# Mutating a minibinder against restriction endonuclease subunit S

The target is restriction endonuclease subunit S from Escherichia coli.

Target sequence: MTSAVERESRQGVYPYYGASGVIDYVDDYIFDEDLILIAEDGANLLSKSTPLAFVATGKYWVNNHAHIIKPKFHGFKYWAELLSGLDYTVYISGAAQPKLTRDRLASVLVPVPPKDEIQEIISFIEGIEPDLNRTIDIQKSQIEKLKEYKTTLINSAVTGKIKITPEMVEQ

Starting binder sequence: MRRKIASLLFKLVFKLLKAKNPGSKIFFDENGDIRDLYEIEVEGETPSFSDVRDELTEAIREAIKELS

The predicted pose of the binder on its target:
Amino acid sequence: MTSAVERESRQGVYPYYGASGVIDYVDDYIFDEDLILIAEDGANLLSKSTPLAFVATGKYWVNNHAHIIKPKFHGFKYWAELLSGLDYTVYISGAAQPKLTRDRLASVLVPVPPKDEIQEIISFIEGIEPDLNRTIDIQKSQIEKLKEYKTTLINSAVTGKIKITPEMVEQ
Amino acid sequence: MRRKIASLLFKLVFKLLKAKNPGSKIFFDENGDIRDLYEIEVEGETPSFSDVRDELTEAIREAIKELS
């Protein structure tokens, strides 16, 4: 891919990824698929101000500061979640020029179930996620109703003098 | 969001699978002319989701029960 100077003459609509995410937009792309990008070098490896591993989708270009990972199996979501959730700290070397090398990345041990079970895991999690979200939403709604009840009780005690709002209670 | 809960559930699955077997190394194919494009390939024995499904189901049931 082009340098920053070259990119000034090649601005466009396609994301141009670096180690920390989108860093520019260009007039062409070299990928048109979902891939996992992992920072190879750069100050973000130490600061961790942005995720070290993330998903790039659609049409884009990538510079030479990110590893580009394409899972061989179906089940992209499994691999994306696995690689995005890893702690790469112990695999990063160098203080002045921190680097996560291919060899260090290849030394990571990861769970690899049989291929048909990868989709089963995805389906299992996707099947229970709505029930968990619904349960959490119910609890949040009950908490909000209790806050409204507290406000109503306060207003009942101070009828006619001042209007008490939820914002005033939270002072 | 919905993503955060799914990600937490995946982390739990990964933890339980690693407890059954420490896992396999990720083998990155040699990039011929595509220098920074890696494909994941693994060697060795793998854990089975069937080995952890009951434990995961129970942990989730307990979490839902405590929220109720």

All structures and mutation effects described here are computed predictions, not measurements.

## Step 1: E41->Q + F49->K + S50->R

In the starting binder, E41 forms a salt bridge with target K72. F49, in the second helix, rests against target E117, E120, I121 and F124, while neighboring S50 only grazes target E117.

The three mutations are expected to reduce affinity, and the variant cannot be placed reliably. Replacing a well-packed aromatic ring with a charged lysine is a plausible cause, though its effect is not isolated.

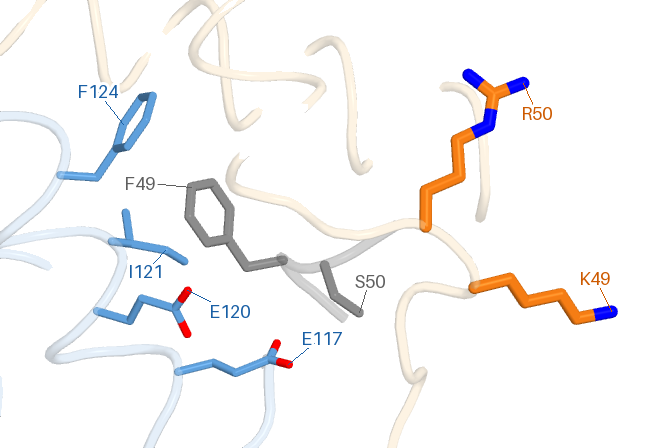
F49->K and S50->R are overlaid on the earlier pose near target E117, E120, I121 and F124, with old side chains gray, new ones orange and target residues blue. Here and below, any dashes link polar atoms that lie close in one sampled model; the discussion ignores those that don't recur across predictions.

## Step 2: T46->I + I64->A

Binder loop residue T46 hydrogen-bonds to the backbone of target V112 and touches target P113. I64, in the second helix, contacts target L132.

Predicted affinity is essentially unchanged, so the starting design remains the running best. I46 makes no consistent contact and A64 hardly reaches target L132, suggesting that both original contacts are dispensable.

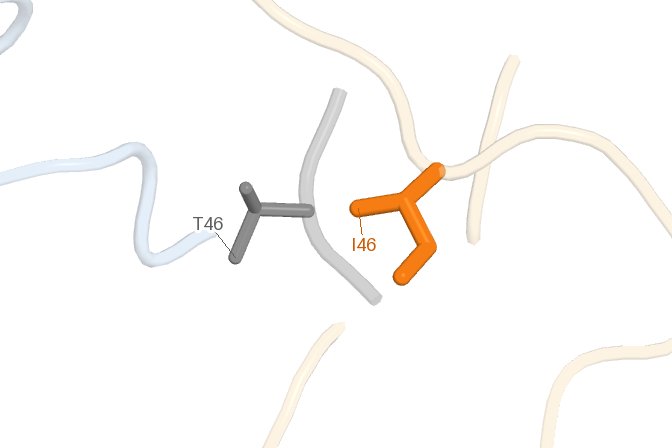
T46->I is shown with the old binder overlaid on the new pose and no target residue close enough to draw.

## Step 3: I26->H + S48->V

Both mutations fall in binder loops. I26 lies against target V110, and S48 hydrogen-bonds to target E117.

This pair is expected to reduce affinity and leaves the binding mode uncertain. Histidine may be too polar for the valine contact, and valine lacks the hydroxyl that serine offers to the glutamate. Either could contribute.

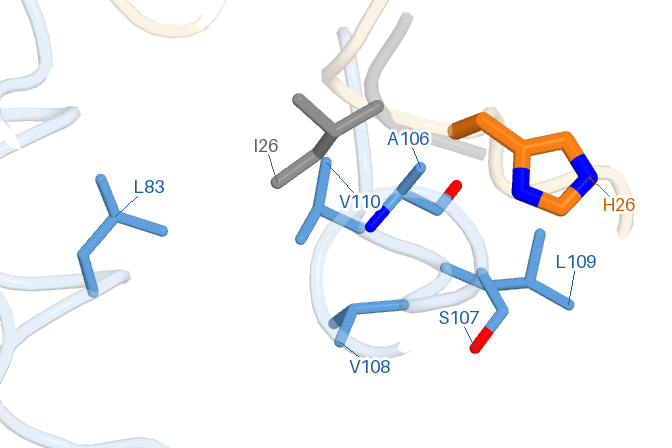
I26->H is shown near target L83 and the stretch from A106 to V110.

## Step 4: F10->I + F28->Y + L37->F

F10, in the binder's first helix, sits among target K77, Y78, E81, I122 and I125. F28, on the first strand, contacts target I69, L105 and A106. L37, on the second strand, touches target I68.

Expected affinity falls sharply, and no dependable pose emerges. All three replacements are largely hydrophobic, so shape may matter at one or more of these sites.

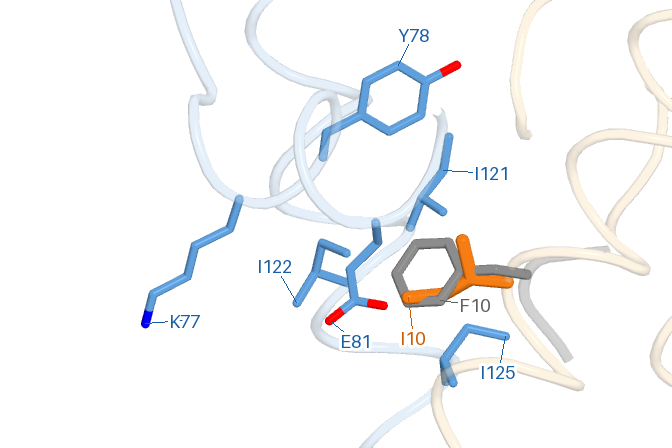
F10->I is shown among target K77, Y78, E81, I121, I122 and I125.

## Step 5: L17->E + E41->D

L17, in the binder's first helix, leans on target P111, while strand residue E41 pairs with target K72.

These mutations are expected to reduce affinity greatly, and the complex becomes uncertain. Aspartate keeps the charge at position 41, whereas glutamate at 17 introduces charge into a nonpolar contact, making it the likelier cause.

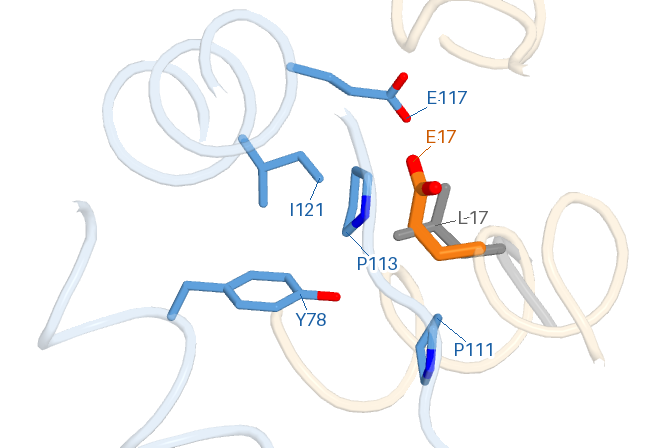
L17->E is shown near target Y78, P111, P113, E117 and I121.

## Step 6: I5->A + F10->H + E39->K

Binder I5 contacts target E129, L132, N133 and I136, and F10 sits beside target Y78 and I125. On the second strand, E39 forms a salt bridge with target K72.

A large loss of affinity is predicted, with no reliable placement. The first helix gives up hydrophobic surface while a positive charge arrives beside a target lysine, and these possible costs cannot be separated.

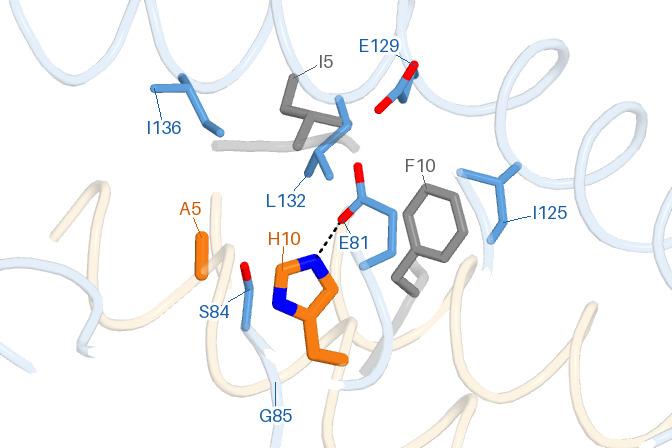
F10->H and I5->A are shown with target E81, I125, E129, L132 and I136.

## Step 7: N31->M + L37->V

Binder loop residue N31 has no regular partner, and L37 touches target I68.

The pair is expected to leave affinity about where it was and is not kept. M31 also stays free, while V37 contacts target F31 and I68. Elsewhere, binder R2 gains a salt bridge to target D137 and binder D29 loses one to target K72, so the changes may offset each other.

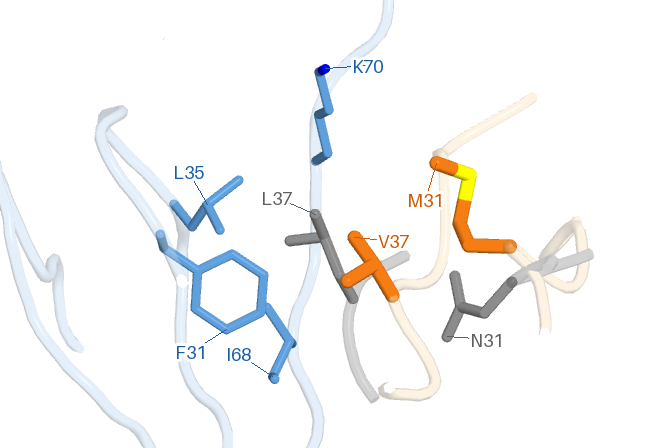
L37->V and N31->M are shown with target F31, L35, I68 and K70.

## Step 8: I40->T + S50->D

Binder I40 nestles against target I69, P71 and W79 and makes a backbone hydrogen bond with target K70. S50 brushes target E117.

Little change in affinity is expected, and the starting design stays the running best. T40 only skims target K70 through F73, and D50 brings negative charge near target E117 and E120. Both look unfavorable, so the contacts do not explain the tolerance.

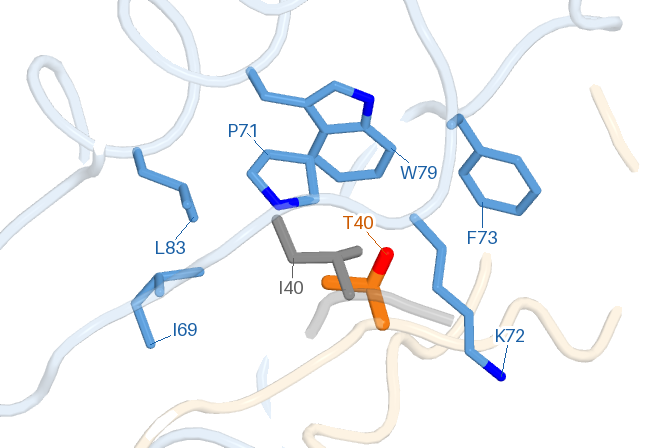
I40->T is shown near target I69, P71, K72, F73, W79 and L83.

## Step 9: S7->N + F10->E + F28->D

Binder S7 hydrogen-bonds to target E81. F10 and F28 cover largely nonpolar patches around target I125 and L105, respectively.

The combination is expected to reduce affinity severely and yields no trustworthy pose. Burying carboxylates in place of two aromatic rings is probably costly, especially with target E81 beside binder position 10.

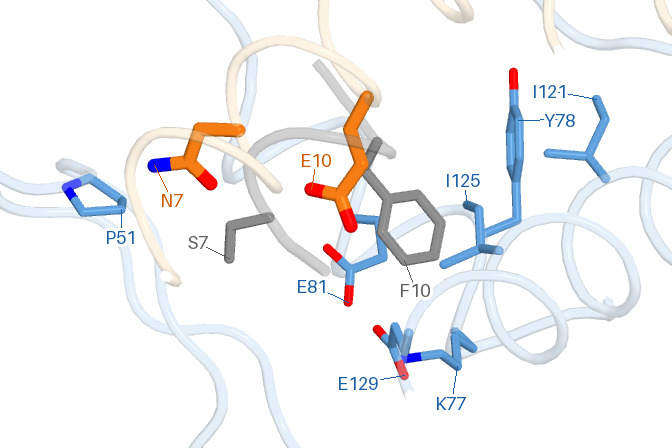
F10->E and S7->N are shown with target K77, Y78, E81, I121, I125 and E129.

## Step 10: D36->N + Y38->L

Binder D36, just before the second strand, lies near the like charge of target E40 and bonds to target I68 through its backbone. Y38 contacts target H67, I69 and R102, with backbone hydrogen bonds to target I68 and K70.

Together the mutations are expected to enhance affinity, and the variant becomes the running best. N36 removes the charge conflict, touches target I68 and adds a hydrogen bond to the backbone of target A66. L38 preserves the strand pairing and the contacts with target I69 and R102. Relief of repulsion is a reasonable explanation, although leucine may also help.

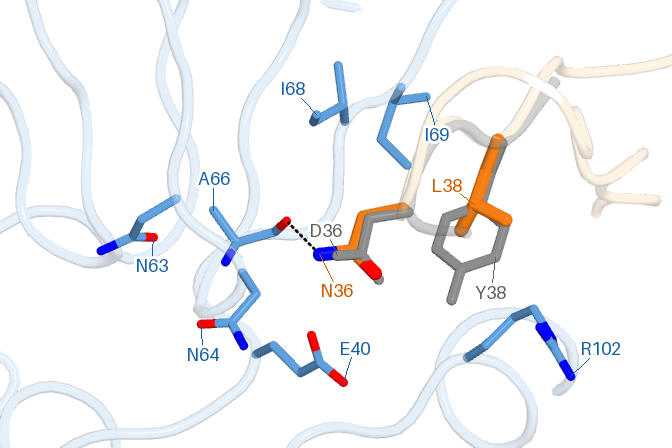
Y38->L and D36->N are shown with target E40, N63, N64, A66, I68, I69 and R102.

## Step 11: F14->L + R35->Q + F49->P

Binder F14, in the first helix, contacts target Y78, E81, L82 and P111. Loop residue R35 lightly touches target N64 and I68. F49 rests on the target helix carrying I121 and F124, and its backbone bonds to target E117.

Predicted affinity drops far below the running best, and the pose is unresolved. Losing two aromatic rings is a likely cause, and proline also lacks the backbone NH needed to donate a hydrogen bond.

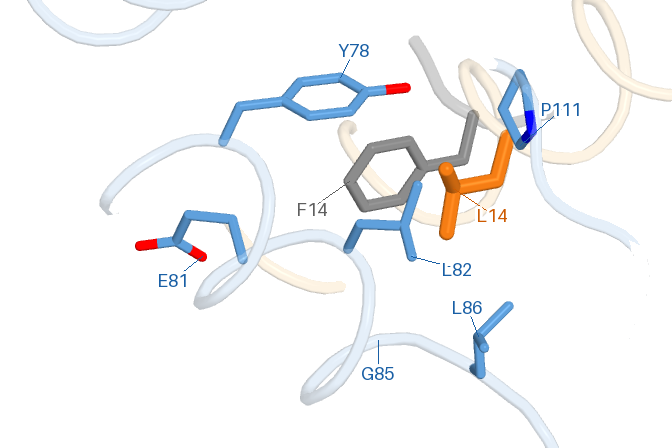
F14->L is shown among target Y78, E81, L82, G85, L86 and P111.

## Step 12: K11->R + S24->I + I40->L

K11, in the binder's first helix, has no persistent target contact. Loop residue S24 pairs its backbone with target V110, and I40 sits against target I69, P71 and W79.

This set is expected to enhance affinity and is carried forward as the running best. I24 retains its backbone bond and adds side-chain contact with target V112. L40 keeps its packing and gains a backbone bond to target K72, while R11 remains unengaged. The added nonpolar contact and longer strand pairing may share the credit.

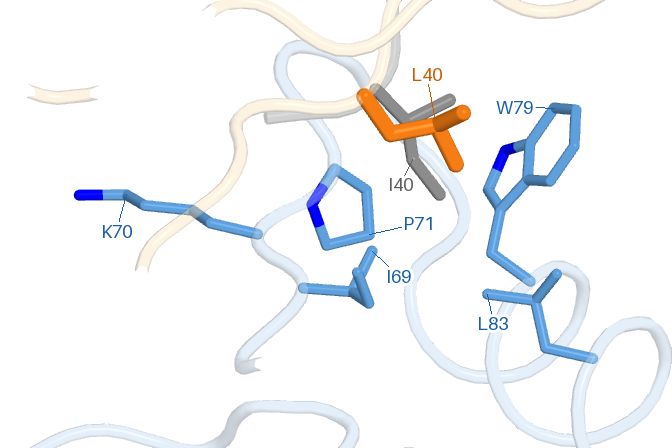
I40->L is shown with target I69, K70, P71, W79 and L83.

## Step 13: R35->N + E45->F + P47->F

In the running best, binder R35 forms a salt bridge with target E40 and a hydrogen bond to the backbone of target N64. In a later binder loop, E45 touches target P114 and P47 grazes target P113.

The mutations are expected to reduce affinity substantially, with no convincing pose. Two bulky rings may disturb the loop beside the target's prolines, but the cause is unclear.

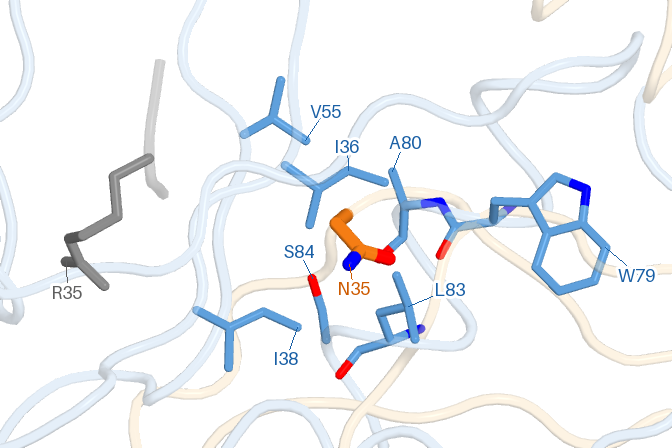
R35->N is overlaid on the earlier pose, with target I36, I38, V55, W79, A80, L83 and S84 drawn.

## Step 14: L17->I + L37->I + E39->D

Binder L17 contacts target P111 and P113, L37 contacts target F31 and I68, and E39 forms a salt bridge with target K72.

Though conservative, these mutations are expected to reduce affinity. I17 keeps only target P111, I37 trades target I68 for L35 and K70, and D39 touches target K72 without the salt bridge. Binder F10 also loses target Y78, and binder R35 its salt bridge to target E40. Several small mismatches may add up.

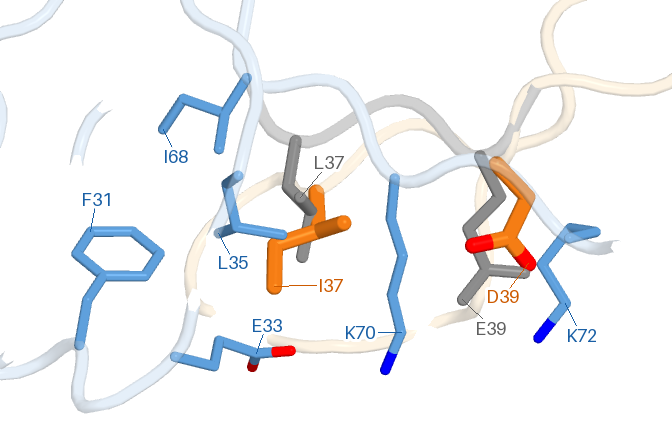
L37->I and E39->D are shown with target F31, E33, L35, I68, K70 and K72.

## Step 15: F27->A + E41->N + P47->I

F27, on the binder's first strand, makes no lasting target contact. E41 pairs with target K72, and P47 just reaches target P113.

The variant is expected to enhance affinity and takes over as the running best. A27 stays free, N41 touches target K72 without a salt bridge, and I47 skims target V112, P113 and P114. These contacts do not account for the gain. They do suggest that position 41 needs no charge, so losing it is unlikely to explain step 1.

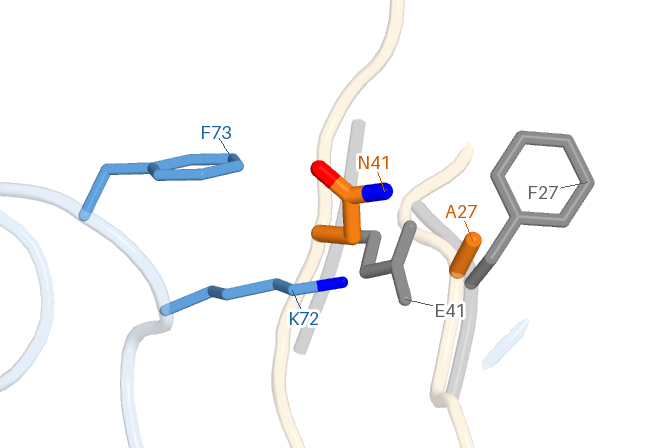
E41->N and F27->A are shown with target K72 and F73.

## Step 16: L9->S + L17->M + G23->L

In the binder's first helix, L9 lies against target I125 and L132, and L17 against target P111. Loop residue G23 faintly contacts target L109, V110 and P111.

A steep decline in affinity is expected. M17 adds contacts with target P113 and I121, and L23 settles against target L109 through P111. However, S9 scarcely reaches its hydrophobic neighbors, and binder V13 loses target I121. Poorer helix packing may outweigh the gains, and replacing glycine could strain the loop.

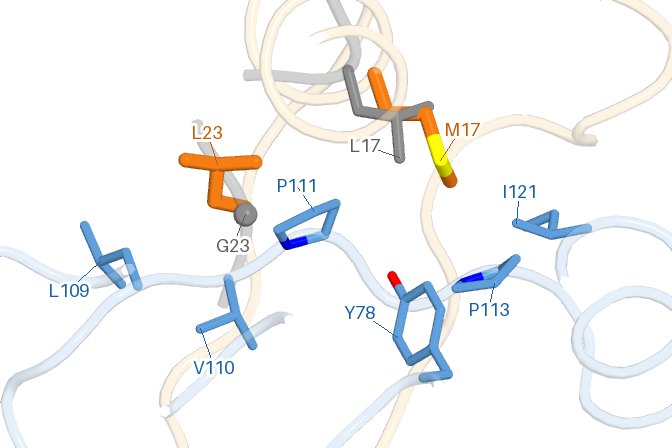
L17->M and G23->L are shown with target Y78, L109, V110, P111, P113 and I121.

## Step 17: R35->P + E39->D + R53->K

Binder R35 bonds to target E40 and N64, and E39 now only brushes target K70 and K72. R53, in the second helix, forms a salt bridge with target E120.

Expected affinity holds roughly steady, and the running best is retained. K53 preserves the salt bridge and adds contact with target F124, while D39 touches target K72. P35 has no stable partner, suggesting that losing the arginine is not by itself the problem in steps 11 and 13.

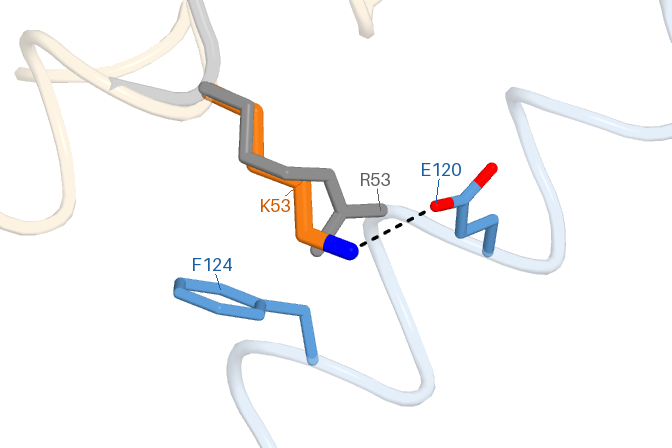
R53->K is shown with target E120 and F124.

## Step 18: F28->L + E45->P

Binder F28 contacts target I69, R102, L105 and A106, and E45 touches target P114.

No appreciable change in affinity is expected, and the pair is not kept. L28 holds on to target L105 and gains a backbone hydrogen bond to target R102, while P45 contacts target P113 and P114. These additions may compensate for the smaller side chain at 28.

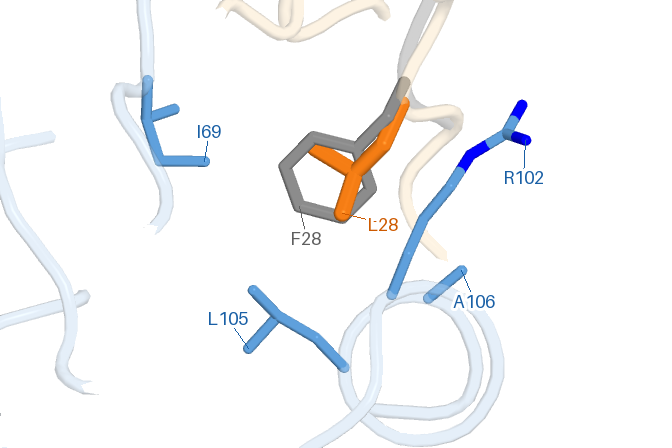
F28->L is shown with target I69, R102, L105 and A106.

## The final design

The overall best is the step 15 design, carrying K11->R + S24->I + F27->A + D36->N + Y38->L + I40->L + E41->N + P47->I. Its interface is confidently modelled, and it is expected to bind much more strongly than the start.

Final binder sequence: MRRKIASLLFRLVFKLLKAKNPGIKIAFDENGDIRNLLELNVEGETISFSDVRDELTEAIREAIKELS

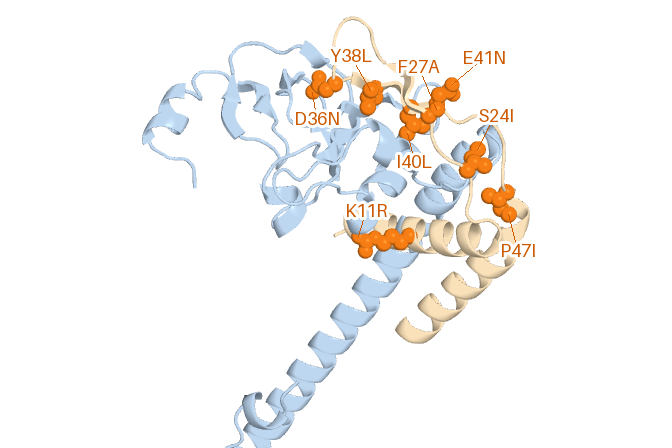
The final complex is shown with the target pale blue, the binder pale orange and side chains that differ from the start as orange spheres.

## What this target wants from a binder

The predictions favor hydrophobic coverage of the target's helices. Binder L9, F10, F14 and F49 cover target Y78, L82, I121, F124, I125 and L132, with L17 against target P111. Every variant altering one of these binder positions has lower predicted affinity, although each also carries other mutations. Keeping the three phenylalanines and two leucines is the best-supported choice.

The predictions also favor backbone pairing with target I68, K70 and K72, with a neutral amide at binder position 36 and leucines at 38 and 40. Nonpolar side chains at binder 24 and 26 suit target V110 and V112, and position 28 accepts phenylalanine or leucine against target L105.

Salt bridges from binder positions 35 and 41 appear optional, while either arginine or lysine at 53 can pair with target E120. The changes to avoid, on these predictions, are charged or small polar residues in the first helix's hydrophobic face, loss of the ring at binder 49, and negative charge beside target E40.